# Fitting a nanobody to a plasmid stabilization system protein

How do you bind a surface where hydrophobic side chains sit among charged ones? Covering the former can pay off, but taking water away from the latter is costly unless the binder offers polar partners. That is the problem at this helix-and-strand site on a bacterial plasmid stabilization system protein.

Target sequence: MYKIEVTKAFQEDIGRLDRKVARLVLDKAEWIAEHPEAARFPLRHMPEDLRGLHKYRAGDYRMFFWIAHERQHMVLYRVLHRSEAYRQLGL

Starting nanobody (VHH): QVQLQESGGGLVQAGGSLRLSCAASGNDRGFPAMGWYRQAPGKERELVAGITLLGKTNYADSVKGRFTISRDNAKNTVYLQMNSLKPEDTAVYYCAVGYRYNDYGRGNLDYWGQGTQVTVSS

Structure prediction before any mutation:
């Protein structure tokens, strides 16, 4: 299992979600950390500070993260409702 | 490069209270799980309390109702409020953090603090 770290932004995002939704998001994060090959293609056309960012769908929410295969780490960046993800990140 | 710094230990009379704090630093990253363990001389290290990123808690039976774990995610800090202390609570208390959300500190935590002594006299 890859090691999961969370950014301050992710901690703020997850804290705003209903507890059931937040649990589903974290369960998905752990599933990806156990099956890191599922994160095959990072998002295209991202700014340099977001290079390599991945998206995973957790119901109506989008979880954004990086995978560092060399260190076997997964870094959780944001979790946003799909409509908010478009408005904040242009995705 | 993650560093854990415990504070709040010391000597206290039975029935007293202490509050332990542990700040995680080294970057602005947080952890899905945080917890407190203790080890008395000649005994195995044992879980005292664990807390997840969402505030779900787990307590050892020996401390349930007397100790309260909490966390401040903005500060990457975990706390242990210890009330109604007994001589049996005398131990070195260790802060620990882990990468698994569903791990309530069953000995698989990834970073450990140096420990802080808690001594309860009667």
């Amino acid at each position: 299992m890859y090691k999961i770290e969370v950014t301050k932004a992710f901690q703020e995002d997850i804290g705003r979600l209903d507890r059931k939704v937040a649990r589903l998001v974290l369960d998905k994060a752990e599933w990806i950390a156990e099956h890191p090959e599922a994160a095959r293609f990072p998002l295209r056309h991202m700014p340099e500070d977001l290079r390599g960012l991945h998206k995973y769908r957790a119901g109506d929410y989008r979880m954004f993260f990086w995978i560092a295969h060399e260190r076997q780490h997964m870094v959780l960046y944001r979790v946003l409702h799909r409509s908010e993800a478009y408005r904040q990140l242009g995705l | 490069q993650v560093q854990l710094q415990e504070s709040g230990g010391g000597l206290v009379q039975a029935g007293g209270s202490l509050r332990l704090s542990c700040a995680a630093s080294g970057n602005d990253r947080g952890f899905p799980a945080m917890g407190w363990y203790r080890q008395a001389p000649g005994k195995e290290r044992e879980l005292v309390a664990g807390i997840t990123l969402l505030g779900k808690t787990n307590y050892a039976d020996s401390v349930k109702g007397r100790f309260t774990i909490s966390r401040d995610n903005a500060k990457n800090t975990v706390y242990l409020q210890m009330n109604s202390l007994k001589p049996e609570d005398t131990a070195v208390y260790y802060c620990a953090v882990g990468y698994r959300y569903n791990d309530y500190g069953r000995g698989n935590l990834d970073y450990w603090g140096q420990g802080t002594q808690v001594t309860v006299s009667s």

All structures and binding effects here are computed, so experiments might show something different. Numbering runs sequentially along each chain, without an antibody scheme. Each trial changes the best design so far, called the baseline.

## Trial 1: N102R

Binder Asn102 sits in CDR3. Its contacts are unknown because the starting design cannot be placed reliably. The predicted effect of N102R is an increase in binding, and it becomes the baseline. Arg102 forms salt bridges with target Asp27 and Glu30, so charge pairing probably helps locate the loop on this helix.

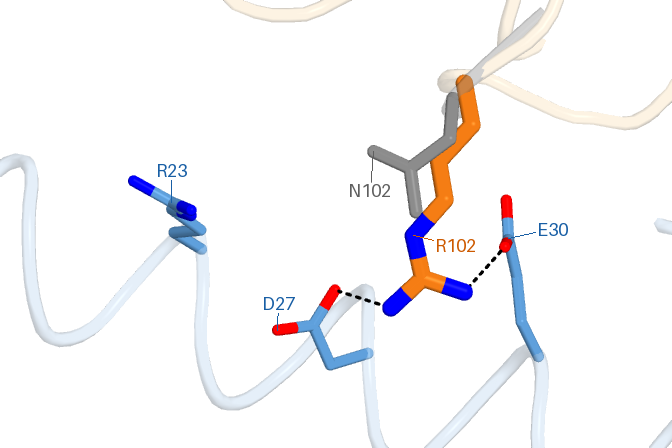
N102R with target Arg23, Asp27 and Glu30, showing the old side chain in gray, the new in orange and the target residues in blue. Throughout, dashed lines are the polar contacts of just the one model drawn; the text goes by what most predictions agree on, which may be fewer bonds.

## Trial 2: Y99F

Tyr99 in CDR3 rests against target strand residues Lys3 and Ile4. With Y99F in place, predicted binding falls. The binder loses its well-defined placement. The hydroxyl appears to matter, although the contacts do not show why.

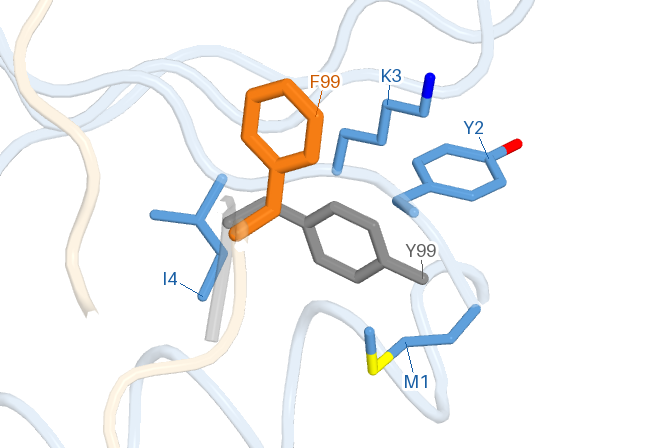
Y99F with target Met1, Tyr2, Lys3 and Ile4.

## Trial 3: Y99L

Y99L replaces the same ring, beside target Lys3 and Ile4, with a branched aliphatic group. Against the baseline, its modelled binding is judged far worse. No reliable complex emerges. Since leucine costs more than phenylalanine, a flat aromatic surface probably helps here.

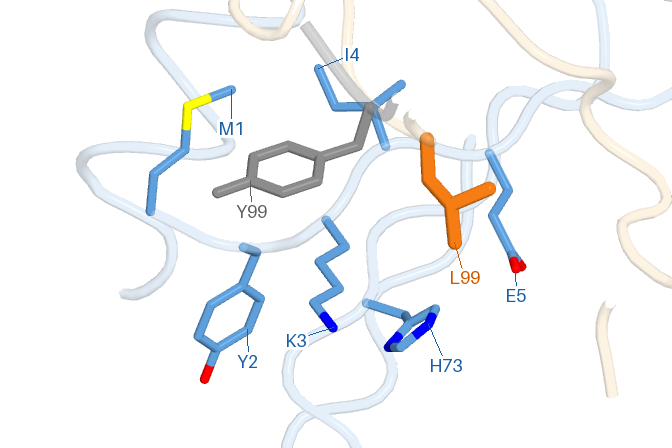
Y99L laid onto the earlier design's pose, with target Met1, Tyr2, Lys3, Ile4, Glu5 and His73.

## Trial 4: R29F

Arg29 in CDR1 touches target Glu5 and Val75, forming a salt bridge with Glu5 while lying near the target's like-charged Arg71. In the R29F variant, the predicted interaction is weakened. Its geometry is uncertain, but losing the salt bridge plausibly outweighs any relief from repulsion.

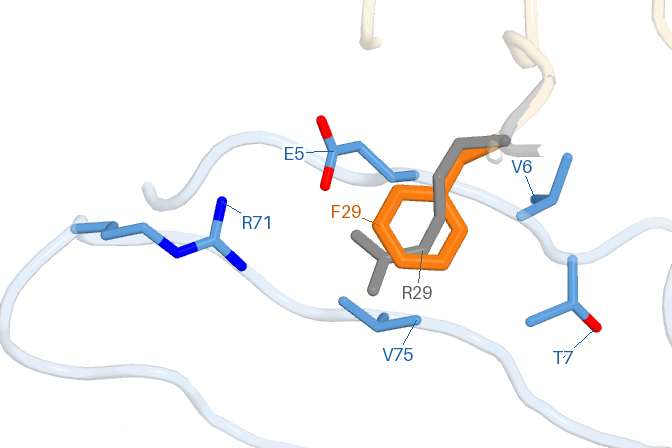
R29F with target Glu5, Val6, Thr7, Arg71 and Val75.

## Trial 5: D28M

Asp28 in CDR1 only grazes target Val6, Thr7 and Lys8. The computed result for D28M is a large decrease in binding. The binder has no dependable placement, which such light contacts do not explain. Aspartate might support the loop's own shape.

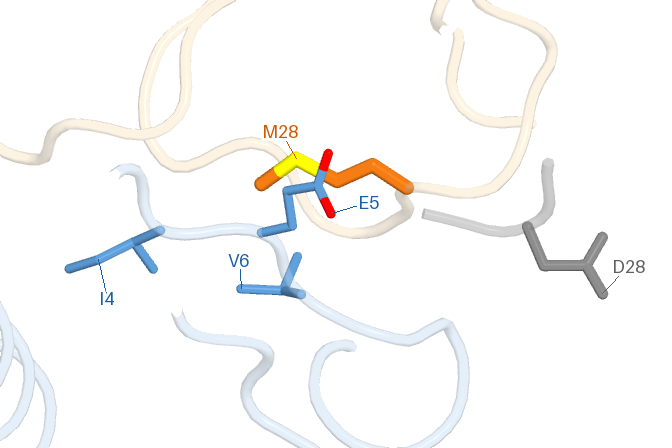
D28M laid onto the earlier design's pose, with target Ile4, Glu5 and Val6.

## Trial 6: Y101D

Tyr101 in CDR3 lies against target Leu26, Asp27 and Glu30, with a hydrogen bond to Asp27 and a backbone hydrogen bond to Glu30. With Y101D in place, predicted binding falls sharply. The complex is left unresolved. Aspartate removes the ring and brings negative charge to an acidic patch, and both probably hurt.

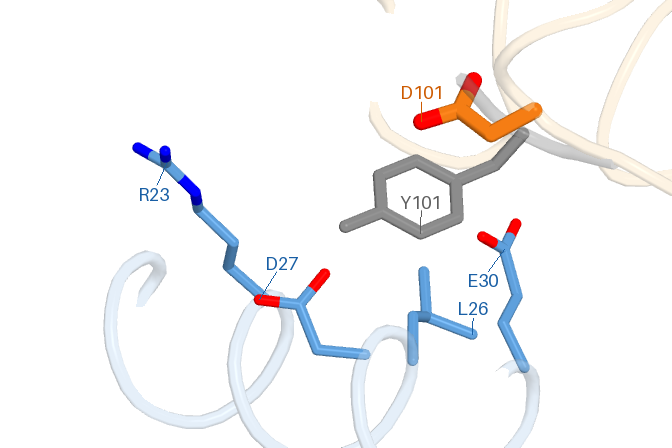
Y101D laid onto the earlier design's pose, with target Arg23, Leu26, Asp27 and Glu30.

## Trial 7: L54V

Leu54 in CDR2 touches target Ala22 and Leu26 and makes a backbone hydrogen bond to target Arg19. L54V is predicted to bind worse than the baseline. No clear arrangement emerges, though the shorter valine may not reach the hydrophobic surface.

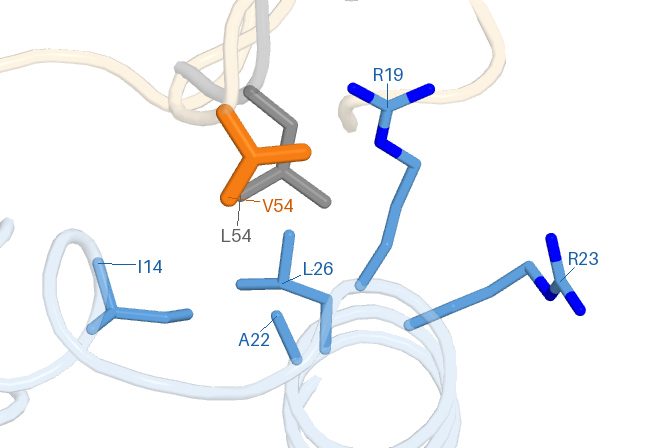
L54V with target Ile14, Arg19, Ala22, Arg23 and Leu26.

## Trial 8: R102A

R102A trims away the binder arginine that pairs with target Asp27 and Glu30. The modelled interaction is weakened, so Arg102 stays. Placement is uncertain with alanine, as with asparagine, supporting the idea that the long, positive side chain is what helps.

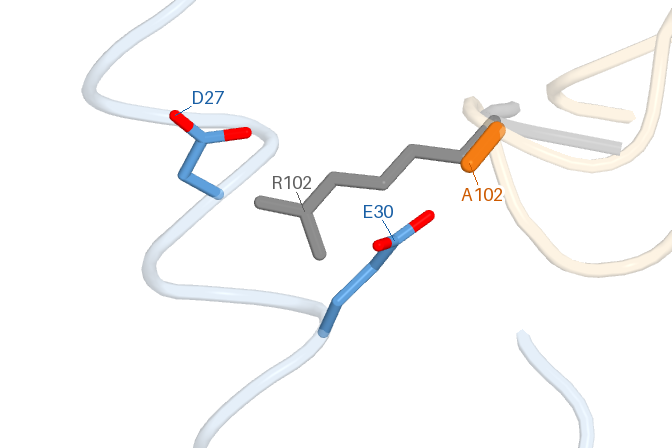
R102A with target Asp27 and Glu30.

## Trial 9: Y101W

Y101W enlarges the binder ring lying against target Leu26, Asp27 and Glu30. The prediction is an increase in binding, and the change joins N102R in the baseline.

Trp101 contacts target Ile4, Leu26, Ala29 and Glu30, keeping the backbone hydrogen bond to Glu30 but not the bond to Asp27. Elsewhere, binder Arg29 is no longer close to target Arg71, and binder Tyr99 loses target Ile4. The broader indole probably helps by covering more hydrophobic surface.

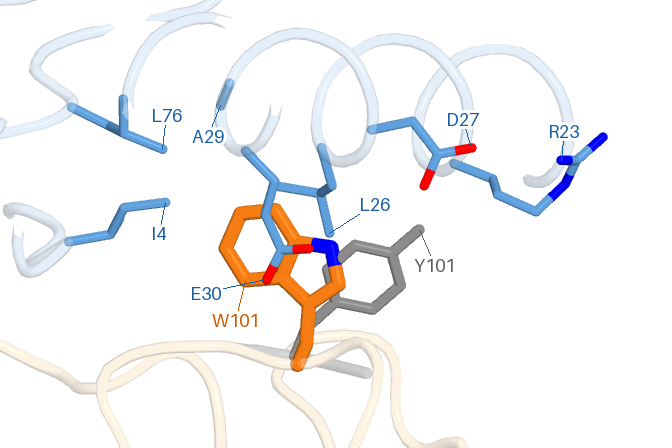
Y101W with target Ile4, Arg23, Leu26, Asp27, Ala29, Glu30 and Leu76.

## Trial 10: Y99R

Binder Tyr99 now touches target Lys3 and Glu5. With Y99R in place, computed binding falls steeply. The variant cannot be positioned reliably. Arginine could in principle pair with Glu5, but losing the ring and approaching the positive Lys3 may cost more.

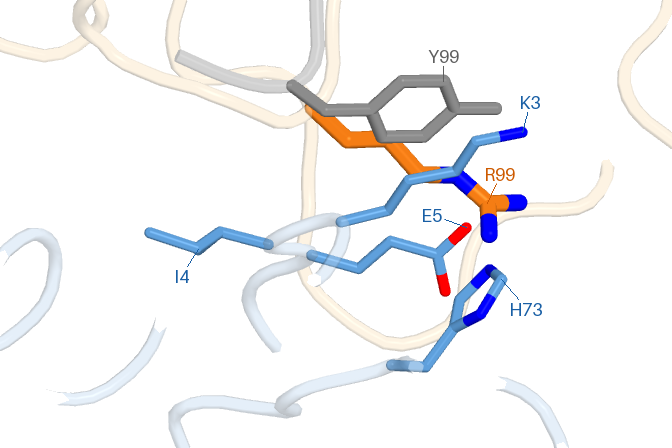
Y99R laid onto the earlier design's pose, with target Lys3, Ile4, Glu5 and His73.

## Trial 11: L53I

Leu53 in CDR2 contacts target Val6, Gln11 and Ile14, and L53I moves its branch point toward the backbone. Against the baseline, predicted binding is far better, so the change is carried forward.

Ile53 keeps those partners and adds target Phe10 and Leu26, suggesting a closer fit at the same size. Shifts elsewhere may contribute too. Binder Asn76 gains a hydrogen bond to target Gln11, binder Tyr99 trades target Glu5 for Ile4, and the salt bridge with target Glu30 passes from binder Arg102 to Arg100.

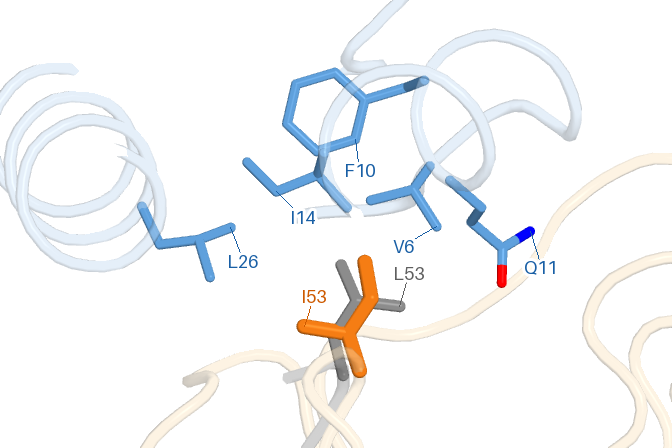
L53I with target Val6, Phe10, Gln11, Ile14 and Leu26.

## Trial 12: I53K

Binder Ile53 sits among target Val6, Phe10, Gln11, Ile14 and Leu26. In the I53K variant, the predicted interaction is greatly weakened. The binder adopts a different pose, where Lys53 merely brushes target Glu48. The original, mostly hydrophobic patch probably cannot accommodate an unpaired charge.

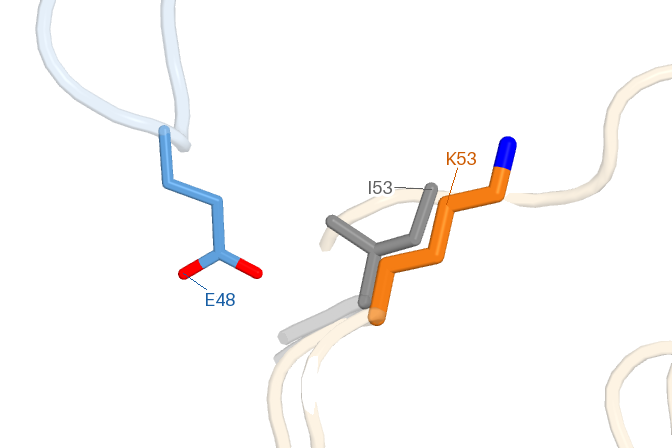
I53K with the old binder laid onto the new pose, showing target Glu48.

## Trial 13: G30L

Gly30 in CDR1 makes a backbone-to-backbone hydrogen bond with target Val6. The computed effect of G30L is a large decrease in binding. Leu30 keeps that bond and adds contacts with target Lys8 and Gln11, but binder Ile53 loses target Phe10, Ile14 and Leu26. The extra bulk seems to prop CDR2 away from more valuable packing.

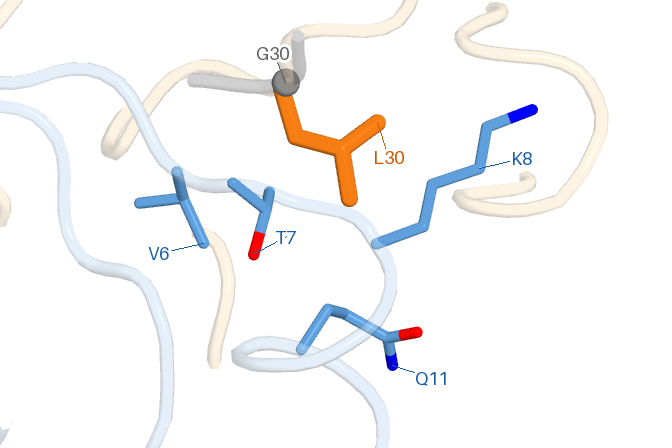
G30L with target Val6, Thr7, Lys8 and Gln11.

## Trial 14: Y99R

Y99R returns on the baseline containing Ile53, where binder Tyr99 touches target Lys3 and Ile4. With it in place, predicted binding falls sharply. Again no trustworthy pose appears, suggesting that the preference for tyrosine survives the shift in its contacts.

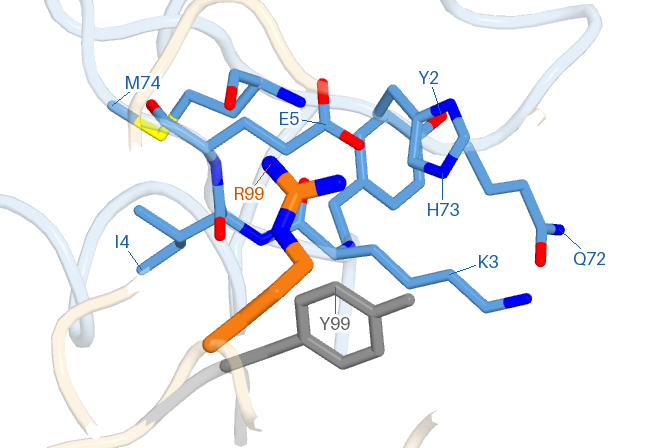
Y99R laid onto the earlier design's pose, with target Tyr2, Lys3, Ile4, Glu5, Gln72, His73 and Met74.

## Trial 15: W101T

In this baseline, binder Trp101 lies along target Arg23, Leu26, Asp27 and Glu30, with a hydrogen bond to Asp27 and a backbone one to Glu30. The modelled binding of W101T is judged far worse. Its contacts cannot be assigned, but threonine is probably too small to cover this stretch of helix.

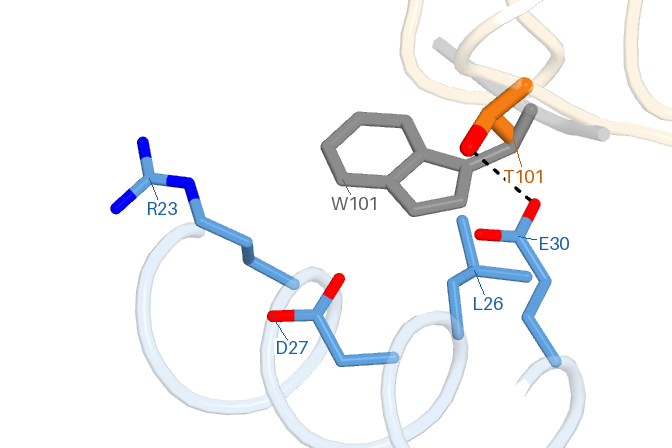
W101T with target Arg23, Leu26, Asp27 and Glu30.

## Trial 16: G30A

G30A adds a methyl group where the binder's backbone bonds to target Val6. The predicted interaction is greatly weakened, and the binder's position becomes uncertain. With alanine and leucine both disfavored, this spot may need glycine's small size or its unusual backbone freedom.

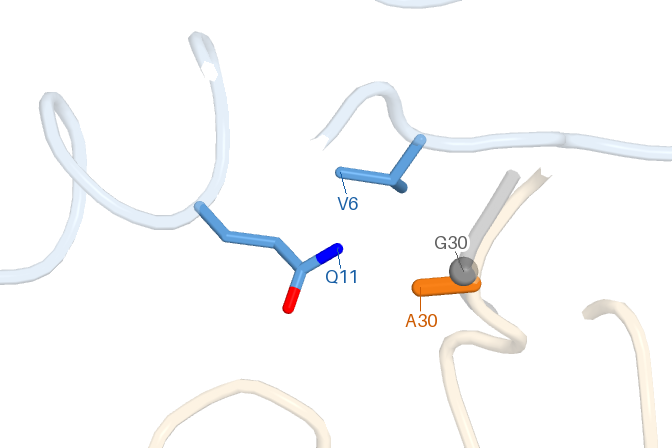
G30A with target Val6 and Gln11.

## Trial 17: W101Y

W101Y restores tyrosine where the binder's indole meets target Arg23, Leu26, Asp27 and Glu30. The prediction is a large decrease in binding, so Trp101 stays.

Tyr101 touches target Arg23 and Leu26 and keeps the backbone bond to Glu30, but lacks the hydrogen bond to Asp27. Binder Arg100 loses its salt bridges to target Glu30 and Glu34, while binder Arg102 picks up Glu30. Tryptophan may therefore help position its neighbors as well as cover the helix.

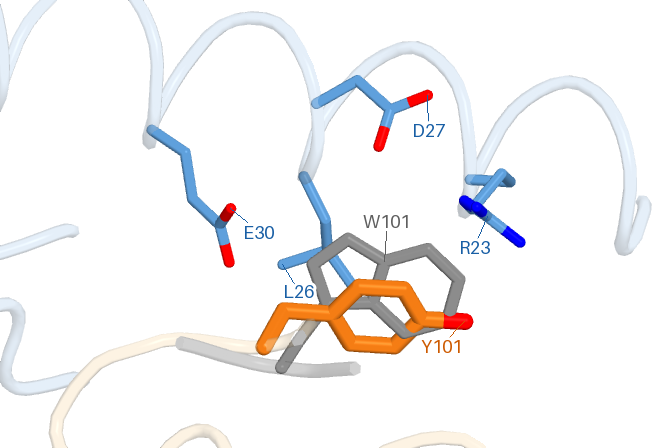
W101Y with target Arg23, Leu26, Asp27 and Glu30.

## What this target wants from a binder

The best design is L53I + Y101W + N102R. It is predicted to bind far better than the start, with moderate confidence in the modelled interface.

Final sequence: QVQLQESGGGLVQAGGSLRLSCAASGNDRGFPAMGWYRQAPGKERELVAGITILGKTNYADSVKGRFTISRDNAKNTVYLQMNSLKPEDTAVYYCAVGYRWRDYGRGNLDYWGQGTQVTVSS

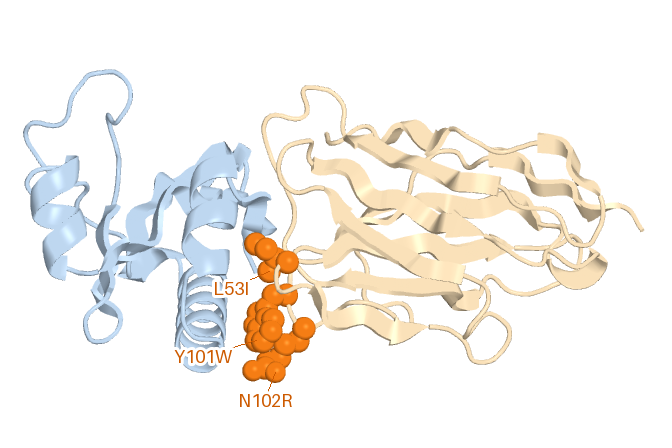
The final complex, with the target in pale blue, the binder in pale orange and side chains that differ from the start as orange spheres.

The predictions favor well-fitted aliphatic side chains in CDR2, with Ile53 and Leu54 covering the patch around target Ile14 and Leu26. In CDR3 they favor tryptophan at 101 along the helix, flanked by Arg100 and Arg102 facing target Asp27, Glu30 and Glu34. Along the target strand, they favor binder Tyr99 against Lys3 and Ile4, binder Arg29 paired with Glu5, and binder Gly30 bonded to the Val6 backbone.

On the binder, the predictions argue against a positive charge at 53, a shorter side chain at 54, added bulk at 30, smaller residues at 101, and removing the charge at 29 or 102. They also favor keeping Tyr99's hydroxyl and Asp28, even though the contacts explain neither preference.